# Designing a minibinder against a Brevundimonas DUF5076 protein

An exposed strand edge poses a chemical problem: its backbone groups give up water when a partner arrives, so the partner must replace those hydrogen bonds while accommodating the surrounding side chains. On this target, a DUF5076 domain-containing protein from Brevundimonas, the strand lay beside a helix and a loop bearing both positive and negative charge. All structures and outcomes below were predicted by a model and remain unverified by experiment.

Target sequence: MSHPYALPEPDGIATAATDGSVLELTRVWIGPNGPSILCRPAYEDPRAMGEMLAELCWHFAHAYEQRGGVTHRDALEALKAGWSQGQANGEAAALKRAAQ

Starting minibinder, 94 residues: LKVTKKEDSVPVPLTPEDREELKRIARAILATSKDSRVRHQARVMLGVADYADEVELYEDGDFYVFILRYDAPYGNGGIVFDFPRSLPALRVLQ

Here is the predicted structure of the unmutated complex.
Amino acid sequence: MSHPYALPEPDGIATAATDGSVLELTRVWIGPNGPSILCRPAYEDPRAMGEMLAELCWHFAHAYEQRGGVTHRDALEALKAGWSQGQANGEAAALKRAAQ
Amino acid sequence: LKVTKKEDSVPVPLTPEDREELKRIARAILATSKDSRVRHQARVMLGVADYADEVELYEDGDFYVFILRYDAPYGNGGIVFDFPRSLPALRVLQ
Repeated sequence: MSHPYALPEPDGIATAATDGSVLELTRVWIGPNGPSILCRPAYEDPRAMGEMLAELCWHFAHAYEQRGGVTHRDALEALKAGWSQGQANGEAAALKRAAQ
Repeated sequence: LKVTKKEDSVPVPLTPEDREELKRIARAILATSKDSRVRHQARVMLGVADYADEVELYEDGDFYVFILRYDAPYGNGGIVFDFPRSLPALRVLQ
């Protein structure tokens, strides 16, 4: 079942190999109660996953540039600032959960 | 743990017995598989089995798919595991 606001599959995925070599790594949805995130930790090396996340950031920075009002560089720096804040928030939440 | 069809799958609360079964499955996979990607997934599942609150387990083609769900710092989260149904360690699910 497909939600009307789900993104379509990228080109070529429908005909891609089915032997486990082509995988969806994550689904991310925003909602009124915060994000809903599923992950498939397919890369054994977390550095490889980190490189993929950086490429994702490039795509969002590109989109903000195309919308107008910011340069690609400024959008990327804002994304990096958001990343740093999100890591700090996540560490705080994890410590709070462990103390309970 | 109950295997369903993909279209019928819904998250169900993990019982202590389910958590122990997930860990037994993960350890059995580690004991019998030489495939590094399979082993990597099994180690992650072993670690998250006590952290997660809910599970989905269904067949999808040649795979059993496990989704272990939990509260995350910013909402909810989950980790998806795909294991070939042919793995000897997974015969207990049949």

The binder's third strand paired with target residues P35 to C39, while its second helix and a loop made flanking contacts. Each step mutated the working design, the best binder so far, and only improvements were carried forward.

## Step 1: S to N at position 36, H to R at position 40

In the binder's second helix, S36 hydrogen-bonded to target E44, while H40 lay against E44 and bonded to the target's P41 backbone. The double mutant looked like a setback for predicted binding. Binder R40 formed a salt bridge with E44, but N36 found no stable partner. The charge pair apparently could not replace the lost hydrogen bonds.

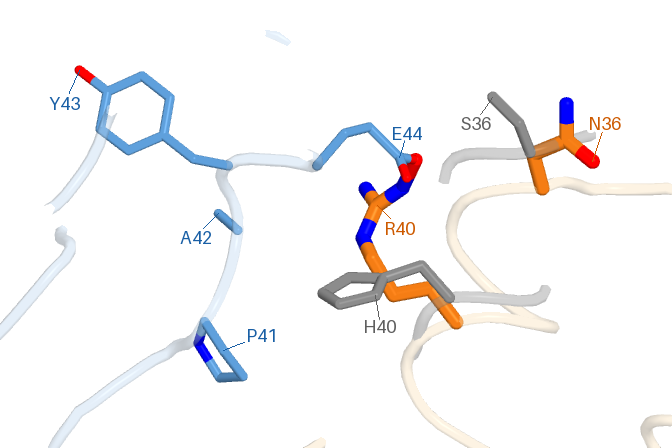
Binder positions 36 (S to N) and 40 (H to R), with old side chains gray, new ones orange and target P41 to E44 blue. In every panel, a dashed line is a polar contact in that particular model; the text counts only contacts that most of the models share.

## Step 2: I to W at position 79, V to Y at position 80

On the binder's strand, I79 touched target P41, while V80 touched L38 and paired with the C39 backbone. No real change in affinity was predicted. Y80 added contact with target R40, but W79 only grazed L38 and C39. Elsewhere, binder H40 reached target Y43, G75 bonded to target N33, and binder S36 released E44. Gains and losses may have cancelled.

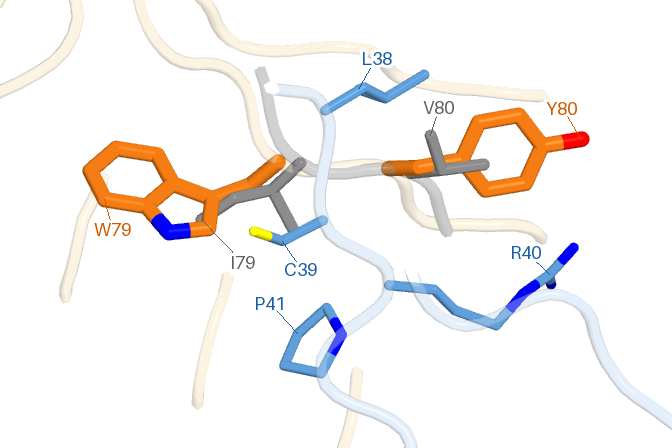
Positions 79 (I to W) and 80 (V to Y) beside target L38 to P41.

## Step 3: H to Y at position 40

Tyrosine replaced the histidine bridging target P41 and E44. Under this variant, the modelled interaction was strongly disfavoured. No reliable bound arrangement emerged, perhaps because the longer, hydroxyl-tipped ring did not fit.

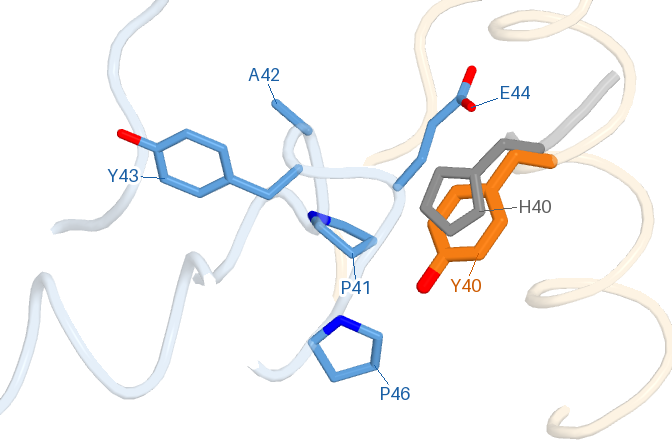
H to Y at position 40, near target P41 to E44 and P46.

## Step 4: P to S at position 73

Binder loop residue P73 rested on G90 and A93 of the target helix. The computed effect of serine was a reduction in binding. The binder's placement became uncertain, suggesting that proline's rigidity or nonpolar surface mattered.

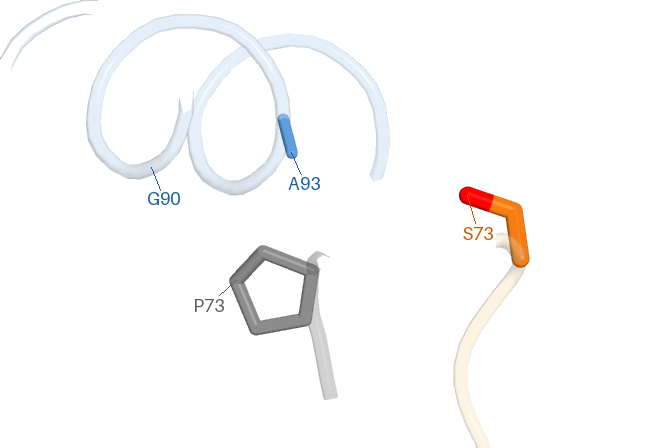
P to S at position 73, overlaid on the earlier pose beside target G90 and A93.

## Step 5: H to F at position 40

Phenylalanine removed the histidine's hydrogen bond to target P41. No appreciable effect on affinity was expected. F40 lay against target P41, Y43 and E44, although binder S36 lost its E44 bond. Packing probably compensated, which pointed to the hydroxyl as tyrosine's problem.

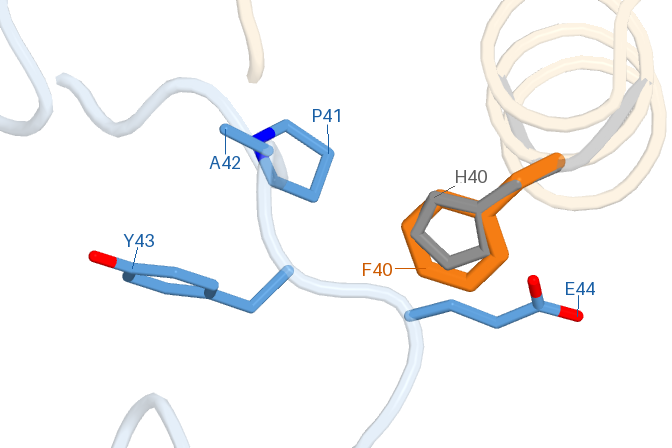
H to F at position 40, beside target P41 to E44.

## Step 6: R to Q at position 37

Binder R37 used its backbone to bond to target E44. With glutamine, predicted affinity was neither gained nor lost. Q37 bonded to the target's A42 backbone instead, so the positive charge seemed dispensable.

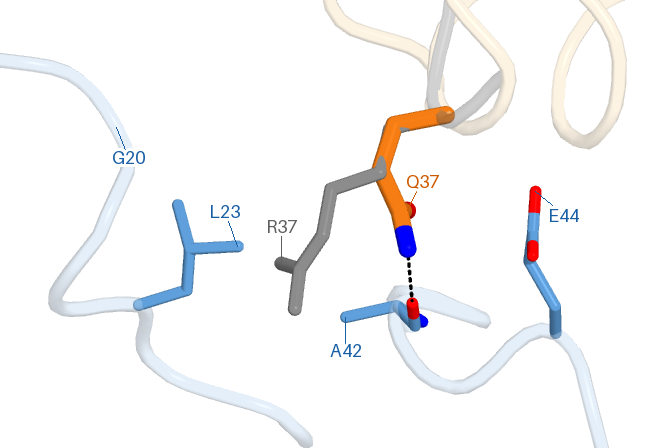
R to Q at position 37, with target G20, L23, A42 and E44.

## Step 7: G to L at position 77

Binder strand residue G77 only brushed target I37. The leucine mutant looked like a step backward in the model. Its complex was too uncertain to interpret, though added bulk may have disturbed the strand.

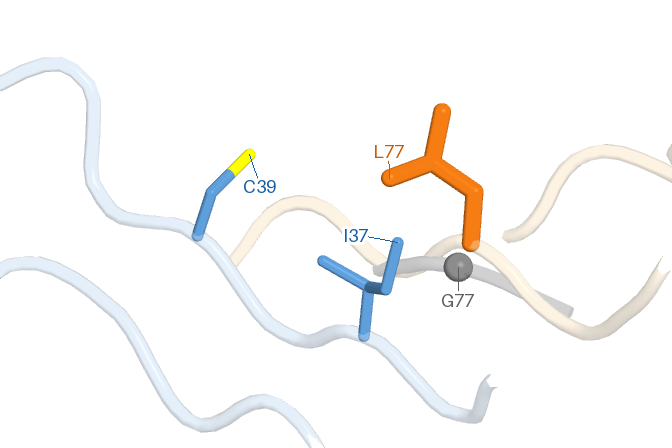
G to L at position 77, near target I37 and C39.

## Step 8: D to I at position 82

Binder D82 formed a salt bridge with target R40. The predicted outcome for isoleucine was a loss of affinity. I82 still touched R40, but nonpolar contact was apparently a poor substitute for opposite charge.

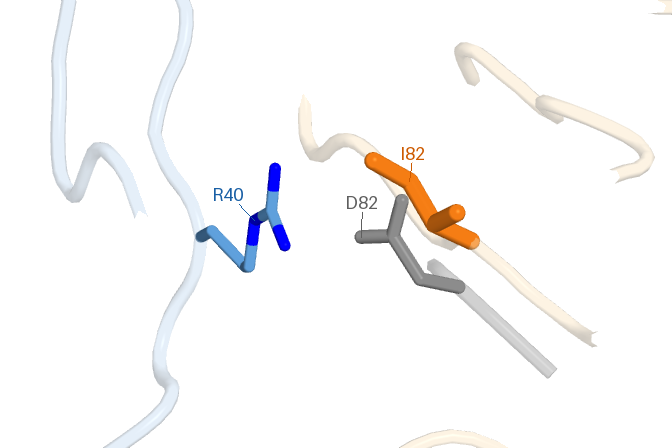
D to I at position 82, beside target R40.

## Step 9: Y to L at position 51, G to S at position 78

Binder helix residue Y51 leaned on target R97, and G78 paired with the backbones of target I37 and C39. Binding was predicted to be heavily disfavoured. No dependable pose remained. A side chain at 78 may have crowded the paired strands, but neither mutation was isolated.

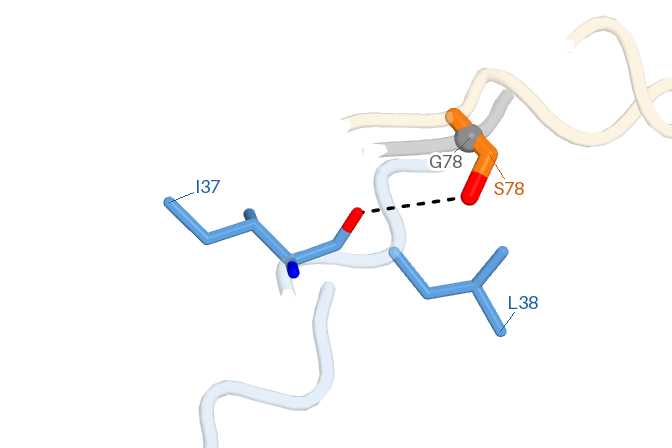
G to S at position 78, beside target I37 and L38.

## Step 10: N to G at position 76

Binder N76 paired with the backbones of target P35 and I37, and both touched and hydrogen-bonded to target S36. Judged against the working design, glycine reduced modelled binding. Only the backbone pairing survived, so lost S36 contact or added flexibility was the likely cost.

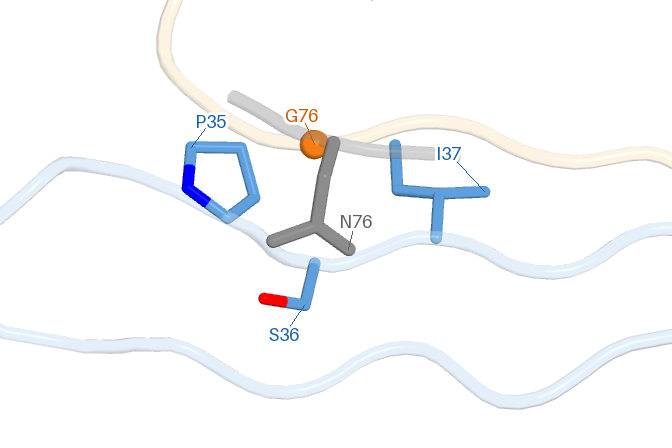
N to G at position 76, with target P35, S36 and I37.

## Step 11: H to N at position 40, G to Q at position 78

Binder H40 held target P41 and E44, while G78 paired with I37 and C39. The expected effect on affinity was severely detrimental. The model could not settle on a complex. Losing the ring, crowding the strand, or both could have been responsible.

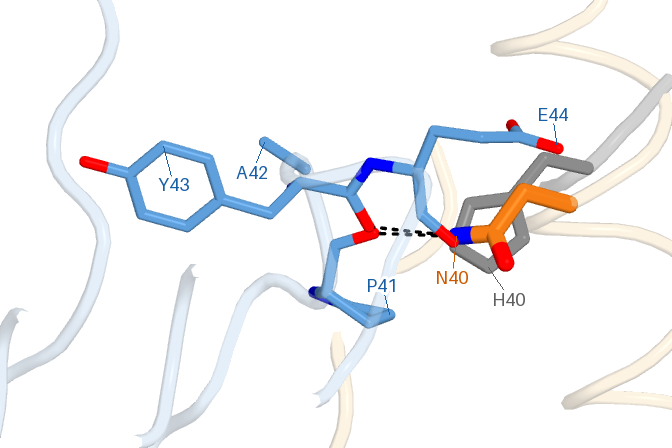
H to N at position 40, beside target P41 to E44.

## Step 12: I to L at position 79, V to Y at position 80

Binder I79 contacted target P41, and V80 contacted L38 and C39. As a result of these mutations, predicted affinity was gained, and both entered the working design. Y80 kept valine's contacts and added target R40, L79 skimmed L38 and C39, and binder V44 left P41. Step 2 also included Y80, so leucine suited position 79 better than tryptophan, perhaps letting tyrosine's extra packing pay off.

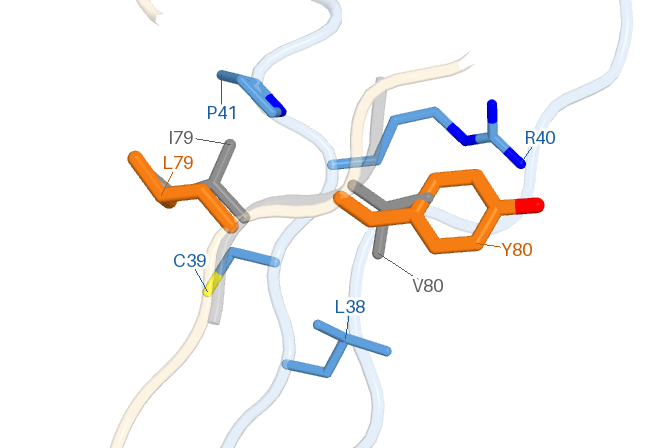
Positions 79 (I to L) and 80 (V to Y) beside target L38 to P41.

## Step 13: N to Q at position 76

Binder N76 still engaged target P35, S36 and I37. The glutamine mutant looked like a wash for predicted binding. Like glycine, Q76 kept only the backbone pairing, making flexibility the likelier explanation for glycine's penalty.

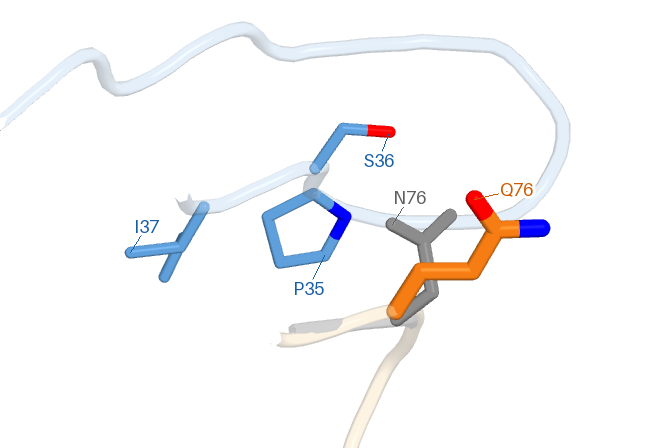
N to Q at position 76, with target P35, S36 and I37.

## Step 14: L to E at position 79

Binder L79 made only glancing contact with target L38 and C39. The prediction for glutamate was a large loss of affinity. E79 lightly touched those residues and P41, so contacts did not explain the result. Partly burying a charge may have been costly.

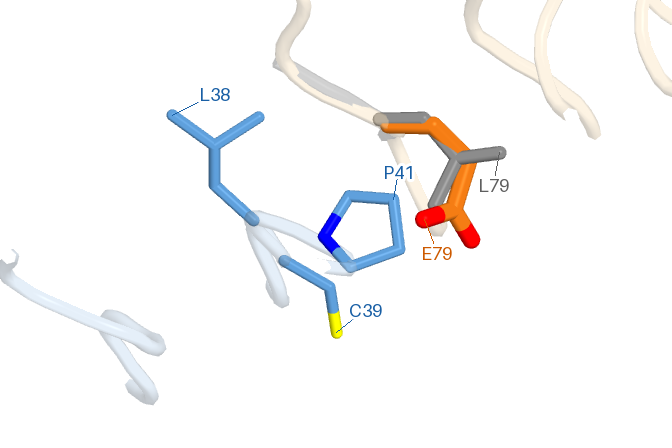
L to E at position 79, near target L38, C39 and P41.

## Step 15: Y to Q at position 51, D to Y at position 82

Binder Y51 met target R97 through packing and a backbone hydrogen bond, and D82 paired with target R40. Under this variant, computed binding was sharply disfavoured. No trustworthy pose emerged, possibly because both arginine contacts were disturbed, though the blame could not be divided.

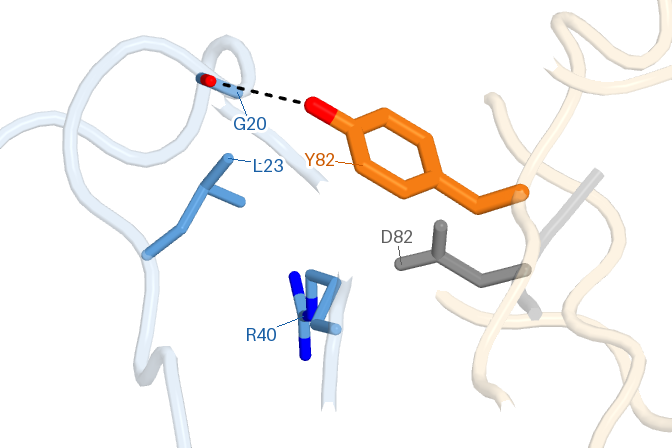
D to Y at position 82, with target G20, L23 and R40.

## Step 16: D to L at position 82

Leucine removed the carboxylate facing target R40. The effect on predicted binding was a large reduction. L82 scarcely reached R40, although binder V44 regained target P41. As with isoleucine, the missing salt bridge was the probable cause.

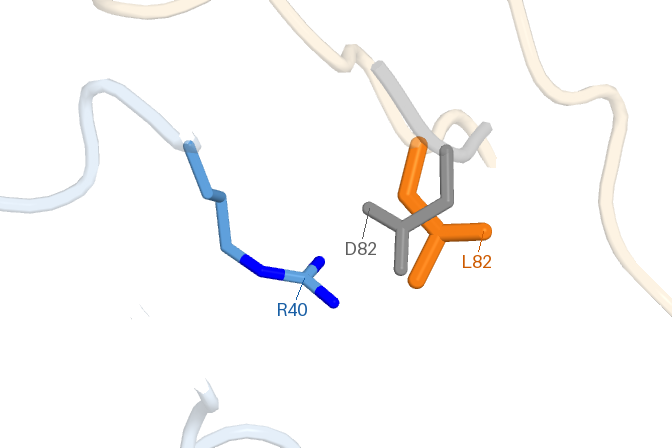
D to L at position 82, beside target R40.

## Step 17: Y to W at position 51

Tryptophan enlarged the binder ring lying against target R97. Essentially no effect on affinity was expected. W51 preserved tyrosine's contacts, and binder D53 gained a salt bridge with R97. Either aromatic ring seemed adequate.

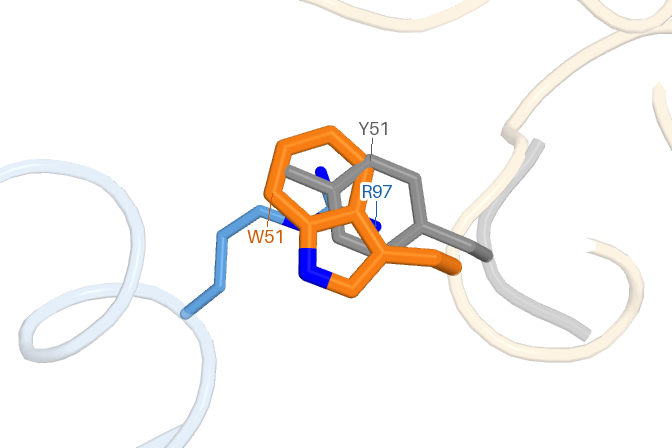
Y to W at position 51, beside target R97.

## Step 18: Y to R at position 74

Binder loop residue Y74 rested against target P35 and N89. With arginine, modelled affinity was gained, and the mutation was kept. R74 retained only the P35 contact, so the contacts offered no clear explanation.

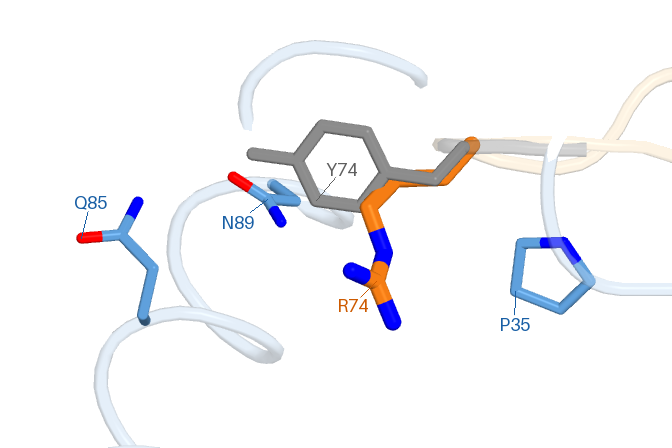
Y to R at position 74, with target P35, Q85 and N89.

## The final design and what the target wanted

The best design carried Y to R at position 74, I to L at position 79 and V to Y at position 80. It was predicted to bind far better than the start, with a confidently modelled interface.

Final sequence: LKVTKKEDSVPVPLTPEDREELKRIARAILATSKDSRVRHQARVMLGVADYADEVELYEDGDFYVFILRYDAPRGNGGLYFDFPRSLPALRVLQ

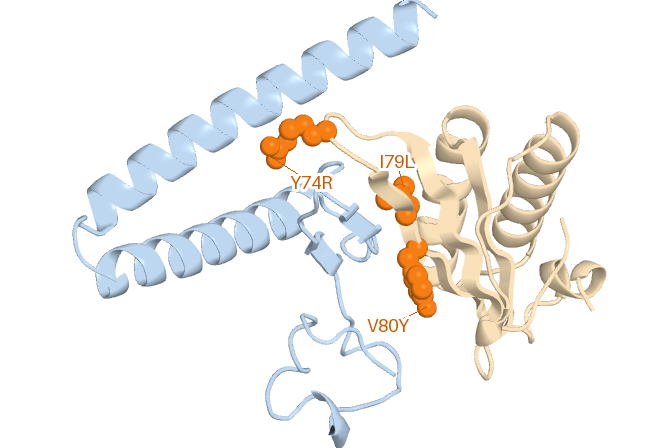
The final complex, with the target pale blue, the binder pale orange and the changed side chains as orange spheres.

The predictions favoured a binder strand paired with target P35, I37 and C39 through positions 76, 78 and 80. That meant asparagine or glutamine at 76, retained glycines at 77 and 78, and leucine at 79 together with tyrosine at 80, although 78 was never changed alone. Around the strand, they favoured aspartate at 82 opposite target R40, proline at 73 against the target helix, arginine at 74, histidine or phenylalanine at 40 against the P41 to E44 loop, and probably an aromatic ring at 51 beside target R97.

They disfavoured tyrosine at 40, serine at 73, glycine at 76, leucine's bulk at 77, a negative charge at 79, and nonpolar replacements for the charge at 82.